# Designing a minibinder for ribosomal protein L7Ae

The target is ribosomal protein L7Ae from Veillonellaceae.

Target sequence: MTNDKILNLLGLAYRAGKTICGAAAAEQQIKKKSARLLFLAGDCGATNEERYLRLSTQNRIKVIRTYSKEELGRALGRSQTAIVVLTDKGFAEAVSKAVQKMD

Starting binder sequence: MKNKAKKKLKKAVEYFKKTGKLSDKFVDYMFDLILGLIDLITGPEFDELDDLYENVLGANSVEELEERYEKFMNLVFELIKKVRQ

A model of the two together, with the target as the first chain:
């Protein structure tokens, strides 16, 4: 029930052109200092998990791990995706606040 | 063709059998191929290449790894040919 707010925010960010999807695209955003928050699917596989958690830690990017590839994909009008980046500070703050309220 | 690509895969399969993962060196190799093409291809071509790359990283078996890597490298070689025309 309460998890829908975060996926709804992701969907809004997508419609606003503030998301980047895909492993290579995400890594570029991280290296360019343009990534504000990362969604990394809980079922992304060991290589994706190790690599992108390390990149996020090294670049001090908050990571949301609670959604499947299918759930993330649906928020973006795709069948699935392992990795989505928010590039907008406002959306990243809104997501972060929503996560904190669920705790 | 593509003897270098076959050597990379053999090493990646050995590493994957031991660890269940791909090495950073192997992932960096594929990423660098994408970077070499990014300014020379269209957005949709980049998206297709990125999808195949992400699928290689998500492989859960040697069979999946081999199949997905072949698809990724086939598209890389096709895009290189296109760019050089």
């Amino acid at each position: 029930m309460t998890n829908d707010k975060i996926l709804n925010l992701l969907g809004l960010a997508y419609r606003a052109g503030k998301t980047i999807c895909g492993a290579a695209a995400a890594e570029q955003q991280i290296k360019k200092k343009s990534a504000r928050l990362l969604f990394l699917a809980g079922d992304c596989g060991a290589t994706n998990e190790e690599r992108y958690l390390r990149l996020s830690t090294q670049n001090r990017i908050k990571v949301i791990r609670t959604y499947s590839k299918e759930e993330l994909g649906r928020a973006l009008g795709r069948s699935q995706t392992a990795i989505v980046v928010l590039t907008d500070k406002g959306f990243a703050e809104a997501v972060s606040k929503a996560v904190q309220k669920m705790d | 063709m593509k003897n270098k690509a076959k050597k990379k895969l053999k090493k990646a399969v050995e590493y994957f059998k031991k660890t269940g993962k791909l090495s950073d060196k192997f992932v960096d190799y594929m990423f660098d191929l994408i970077l070499g093409l990014i300014d020379l291809i269209t957005g949709p071509e980049f998206d297709e290449l990125d999808d195949l790359y992400e699928n290689v990283l998500g492989a859960n078996s040697v069979e999946e790894l081999e199949e997905r890597y072949e698809k990724f490298m086939n598209l890389v070689f096709e895009l290189i040919k296109k760019v050089r025309q």

All structures and binding outcomes described here are computed predictions, not measurements.

## The binder's third helix

What happens when binder E54 becomes asparagine? E54N is predicted to weaken binding. The glutamate, in helix 3, rests against target A23 and A82 and hydrogen bonds to their backbone, whereas the variant cannot be placed reliably on the target. Asparagine is shorter and uncharged, so it may fail to reach the same backbone groups. The starting design stays in place.

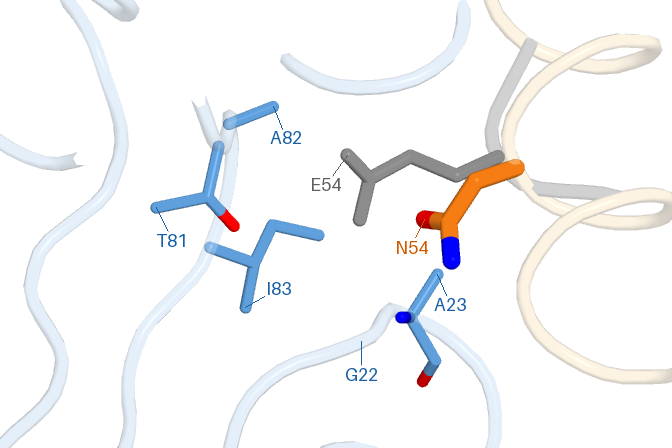
Binder mutation E54N, with the old side chain in gray, the new one in orange, and target G22, A23, T81, A82 and I83 in blue. The close-ups each come from a single predicted structure, whose polar contacts are dashed; some don't hold up in repeat predictions, and the text doesn't count them.

How does D50M, a turn earlier in the same helix, affect the design? Predicted affinity falls sharply, and D50 is kept. This aspartate sits against target G22 and A24 and hydrogen bonds to the backbone of A23, A24 and A25, where a target helix begins. Backbone NH groups are exposed at the start of a helix and suit a carboxylate well. Methionine cannot cap them in that way, which probably explains why the variant has no convincing bound structure.

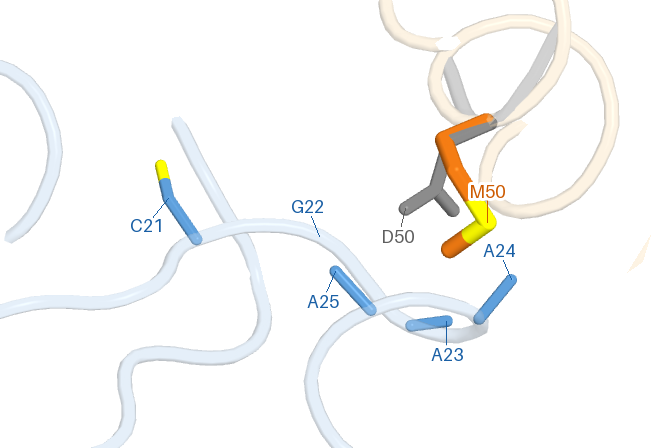
D50M beside target C21 through A25, with the variant laid onto the earlier design's pose.

What does valine do in place of binder Y53? The calculation disfavors Y53V. The tyrosine lies over target A23 and A24, and with valine the binder's position becomes uncertain. Alanines offer a low, nonpolar surface that a broad ring can cover, while a short, branched side chain probably leaves it open. Tyrosine stays.

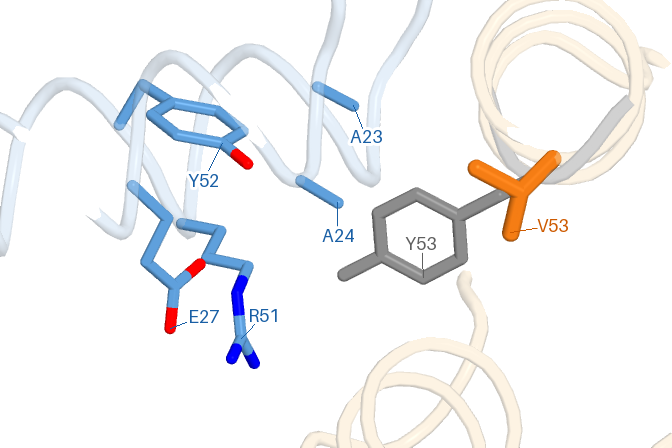
Y53V with target A23, A24, E27, R51 and Y52.

What if binder G58, farther along helix 3, becomes aspartate? G58D is predicted to strengthen binding greatly. Glycine only grazes target C44 and N48. Aspartate fits against target C44 and K69, hydrogen bonds to N48 and the backbone of G45, and forms a salt bridge with K69. The gain plausibly comes from placing a carboxylate among hydrogen bond donors and a positive charge that glycine leaves unused. This variant becomes the best design so far.

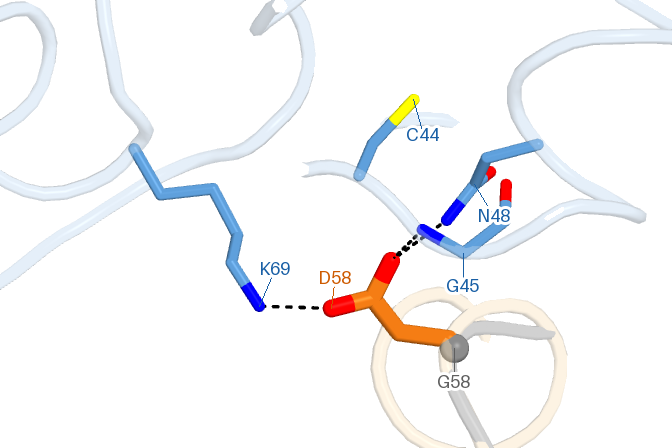
G58D with target C44, G45, N48 and K69.

## The binder's second helix and the loop before it

How does lysine fare at binder position 31, in helix 2? With F31K, predicted affinity decreases. Phenylalanine contacts target A24 and E27. Lysine makes a salt bridge with E27, but leaves A24 and sits near the positive charges of the target's own K31 and R51. Elsewhere, binder I34 loses target A24, binder K21 loses its salt bridge to target E50, and binder D24 comes close to that same acidic residue. The new ion pair seems too little to offset these costs, and the mutation is dropped.

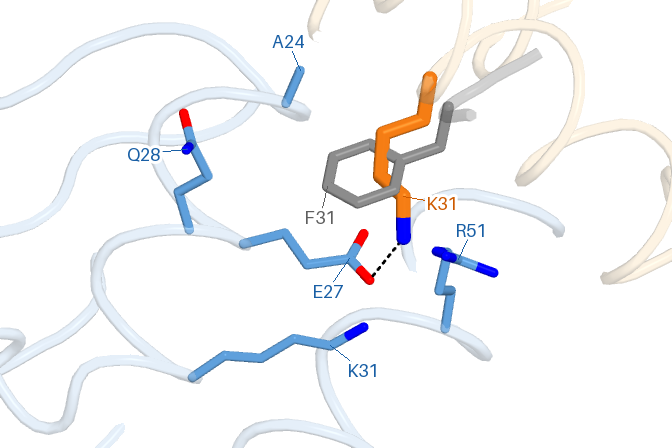
Binder F31K with target A24, E27, Q28, K31 and R51.

What comes of shortening binder I34 to valine? Predicted affinity rises with I34V, which is carried forward. Both side chains touch target A24, and the only other change is that binder F46 no longer meets target A25. A smaller nonpolar residue evidently suffices here, but the contacts do not explain why it is preferred.

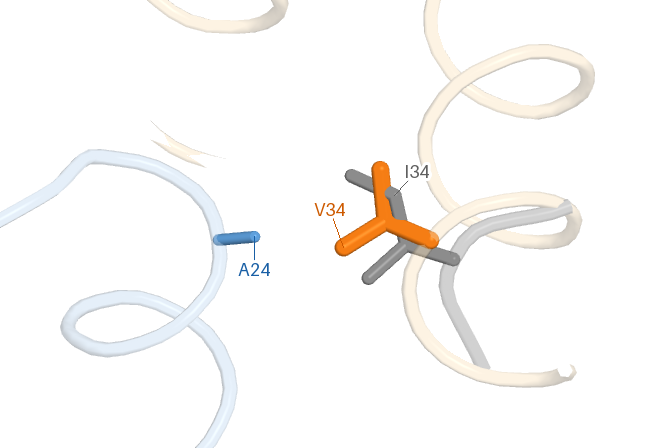
I34V next to target A24.

What is the effect of K21N, in the binder loop ahead of helix 2? The variant is predicted to bind far more weakly than the best design so far. Lysine lies along target A46 and E50 and forms a salt bridge with E50, while asparagine merely brushes target A46 and T47. Binder D24 also ends up near the like charge of E50. The lysine is retained, and probably serves both to reach that glutamate and to offset the negative charge nearby.

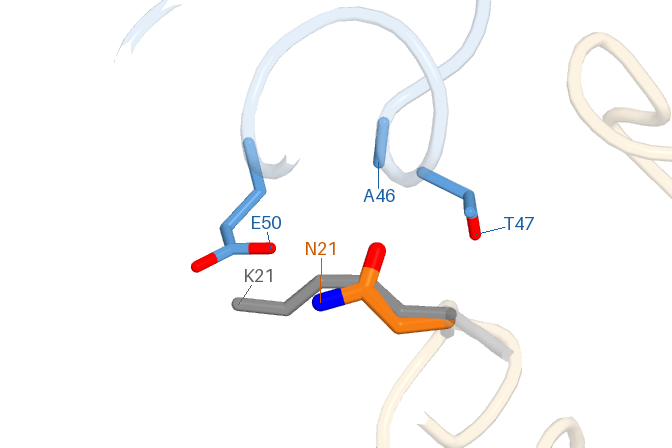
K21N with target A46, T47 and E50.

And if binder F31 becomes alanine? F31A is strongly disfavored by the calculation. The ring's contacts with target A24 and E27 disappear, and alanine makes no lasting contact of its own. Binder L35 now touches A24, apparently without making up the loss. Together with the lysine result, this suggests that the site rewards a sizeable nonpolar surface, and F31 remains.

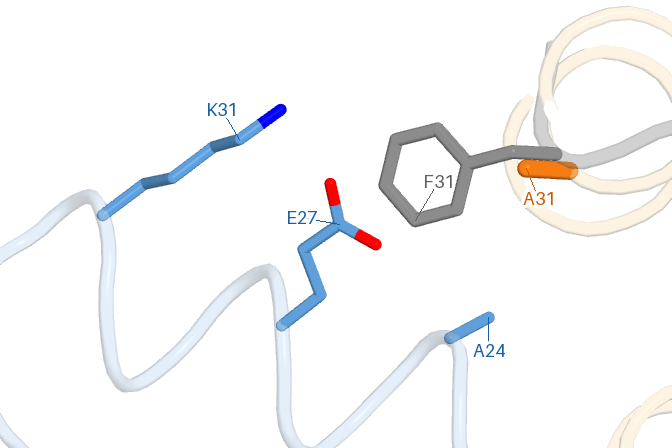
Binder F31A with target A24, E27 and K31.

What happens when the binder takes F31Y and D58G in one step? Predicted affinity is about unchanged, so neither mutation is adopted. Tyrosine covers target A24 and E27 as phenylalanine does. Glycine gives up the aspartate's bonds to target G45, N48 and K69, and binder E54 loses a backbone hydrogen bond with N48. Given the earlier effect of G58D, an even result is surprising. Tyrosine might compensate in this setting, but the contacts do not show how, and this step cannot separate the two mutations.

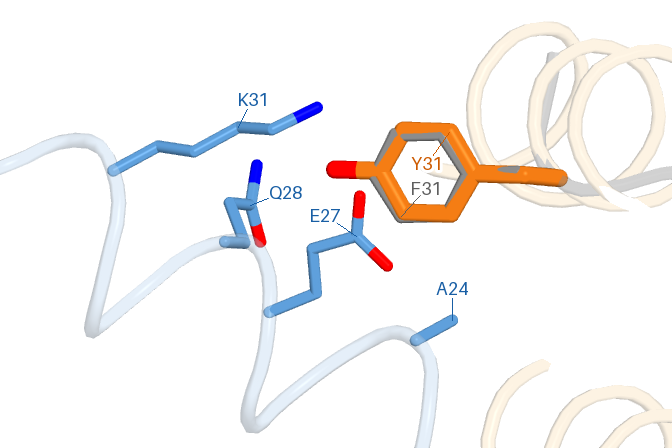
Binder F31Y with target A24, E27, Q28 and K31.

How does the design respond to L35V and I38K, farther along binder helix 2? The pair is predicted to strengthen binding, and both join the best design so far. The original leucine and isoleucine hardly reach target Q28. Now V35 rests against it and K38 hydrogen bonds to it, while binder D58 adds close contact with target K69. A glutamine offers both a short carbon stem and a polar amide, which may suit this mix of side chains, although neither mutation can be credited alone.

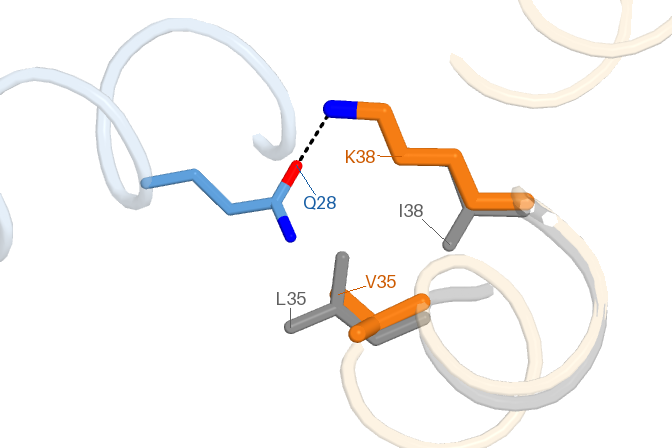
L35V and I38K around target Q28.

## The binder's first helix

What does reversing a charge in binder helix 1, with K7E, do? Predicted affinity drops steeply, and K7 stays. The lysine has no persistent contact with the target, yet the glutamate variant yields no dependable complex. Interface contacts cannot account for this. An effect on the binder's own fold or charge balance is possible, but remains a guess.

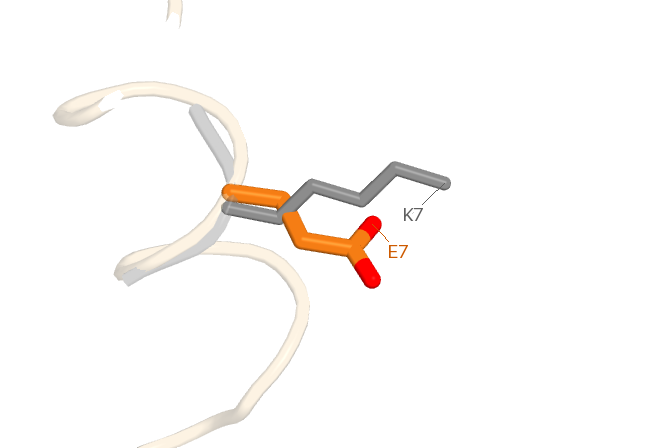
K7E laid onto the earlier design's pose, with no target residue close enough to be drawn.

## Around target A23, A24 and T47

What follows from combining Y53H and E54R in binder helix 3? The double mutation is predicted to weaken binding severely and is set aside. In the best design so far, Y53 covers target A23 and A24, while E54 hydrogen bonds to target T81 and the backbone of A23 and A82, and shares a backbone hydrogen bond with N48. The variant has no well-defined placement. Histidine offers a smaller, more polar ring, and arginine puts a bulky positive group where an acceptor seems needed. Either or both could be responsible.

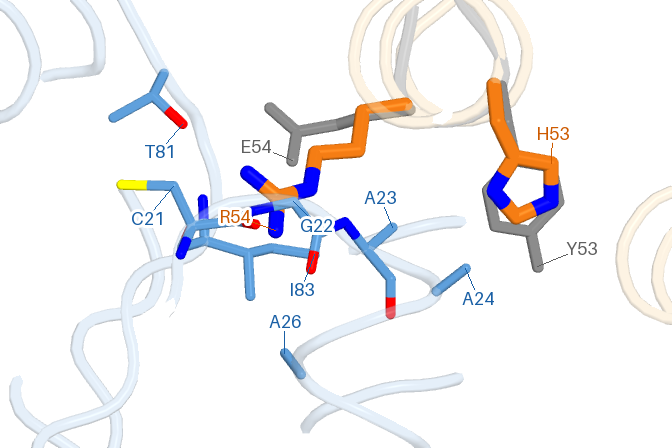
Y53H and E54R laid onto the earlier design's pose, near target residues including A23, A24, T81 and I83.

How does binder F31Y fare on its own? It is predicted to bind much more weakly, so phenylalanine is kept. The ring leaves target A24 and E27 and only skims target T47, which suggests that the binder has shifted. Binder E54 loses its backbone hydrogen bonds with target A23 and N48, and binder D58 no longer lies against target K69. The earlier tyrosine variant had L35, I38 and G58, so room for the added hydroxyl may depend on the rest of the binder.

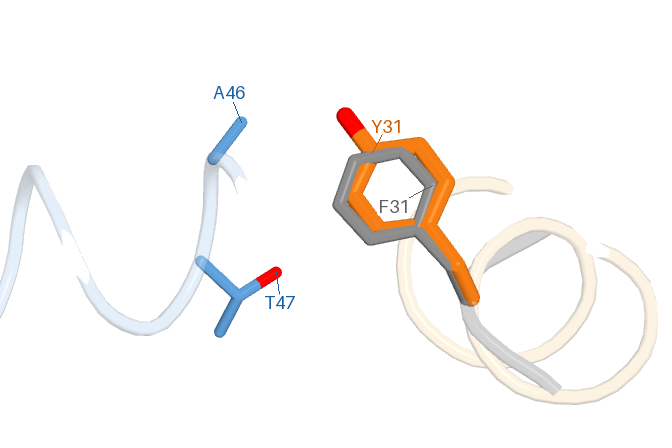
F31Y with target A46 and T47, the old binder laid onto the new pose.

What if binder loop residue L22 becomes tyrosine? L22Y brings a large decrease in predicted affinity and is not kept. Leucine nestles against target T47 and shares a backbone hydrogen bond with it, but the calculation finds no trustworthy arrangement for the variant. The larger, stiffer ring may not fit while the loop stays close enough to make that bond.

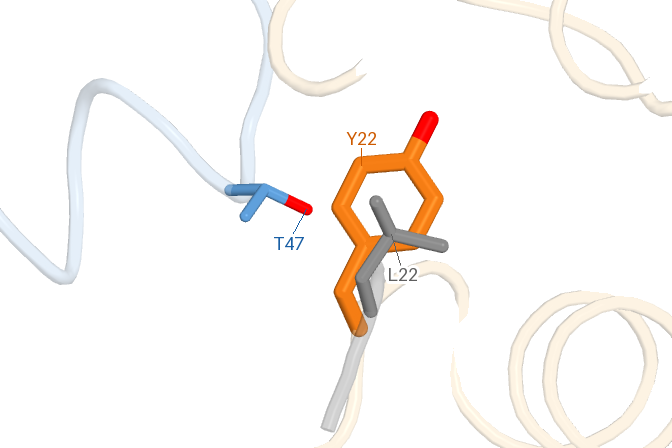
L22Y beside target T47, with the variant laid onto the earlier design's pose.

## Around target C21 and E50

What does glutamine do in place of binder D47, in helix 3? The calculation favors D47Q, and it is carried forward. Aspartate has no stable partner on the target, whereas glutamine hydrogen bonds to the backbone of target C21. Its extra length and its ability to donate a hydrogen bond probably make this possible. The gain comes even though binder D58 loses its hydrogen bond to target N48.

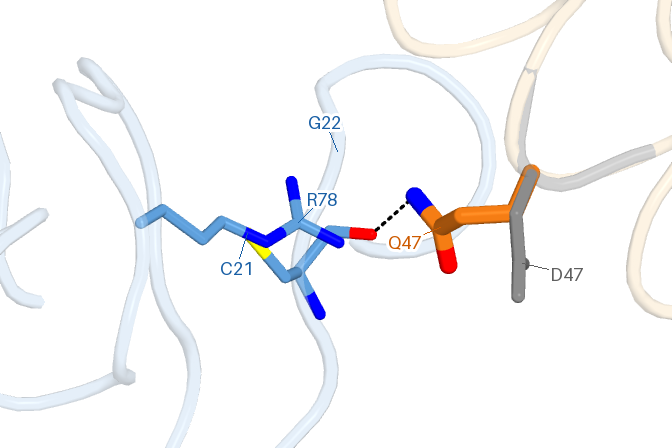
D47Q with target C21, G22 and R78.

How does K21N behave now that the binder carries V35, K38 and Q47? Once again, predicted affinity falls a long way. The lysine still contacts target A46 and pairs with E50 in the best design so far, and this time the asparagine variant cannot be positioned with any certainty. A large loss in both settings supports a need for lysine's reach, its charge or both, and K21 stays.

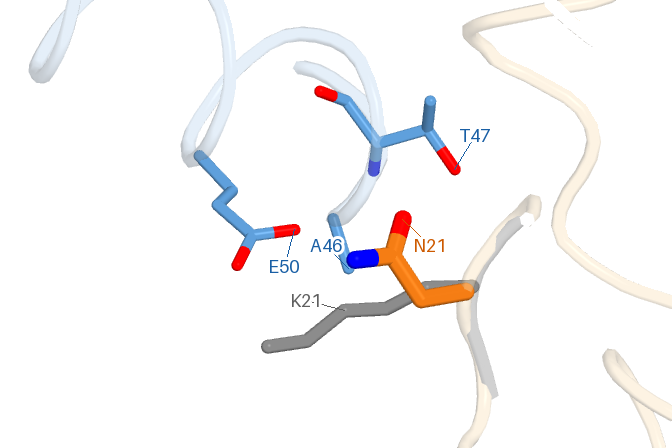
K21N laid onto the earlier design's pose, with target A46, T47 and E50.

## The whole interface

The best design overall carries I34V, L35V, I38K, D47Q and G58D. It is predicted to bind far more tightly than the starting design, and its interface is modelled with confidence.

Final binder sequence: MKNKAKKKLKKAVEYFKKTGKLSDKFVDYMFDLVVGLKDLITGPEFQELDDLYENVLDANSVEELEERYEKFMNLVFELIKKVRQ

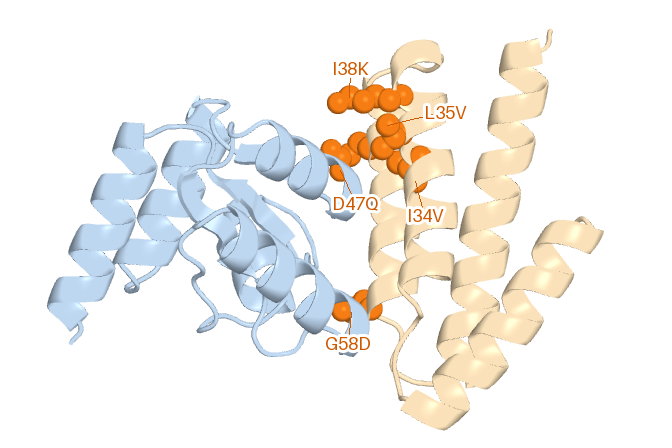
The final complex, with the target in pale blue, the binder in pale orange and side chains that differ from the start as orange spheres.

The predictions favor a binder whose third helix presents acidic side chains to the target's backbone: D50 at target A23 to A25, E54 at target A23 and A82, and D58 at target G45, where it also pairs with K69. The case for D58 is less clear-cut, since its removal alongside F31Y makes little difference. At binder position 47, glutamine is preferred to aspartate and reaches the backbone of target C21.

Over target A23 and A24, the calculation favors nonpolar cover from the rings of binder F31 and Y53 and the smaller V34. Binder V35 and K38 are favored as a pair beside target Q28. In the binder loop, a long, positive K21 suits target E50, and an aliphatic L22 suits target T47. Binder D24, D28 and D51 add modelled salt bridges to target arginines, though no step tests them.

The predictions argue against removing the carboxylate at binder position 50 or 54, shrinking the ring at 31 or 53, putting asparagine at 21, or enlarging 22 to tyrosine. At binder position 31, lysine is disfavored, and so is tyrosine on its own. They also favor keeping binder K7 over glutamate, even though it makes no lasting contact with the target.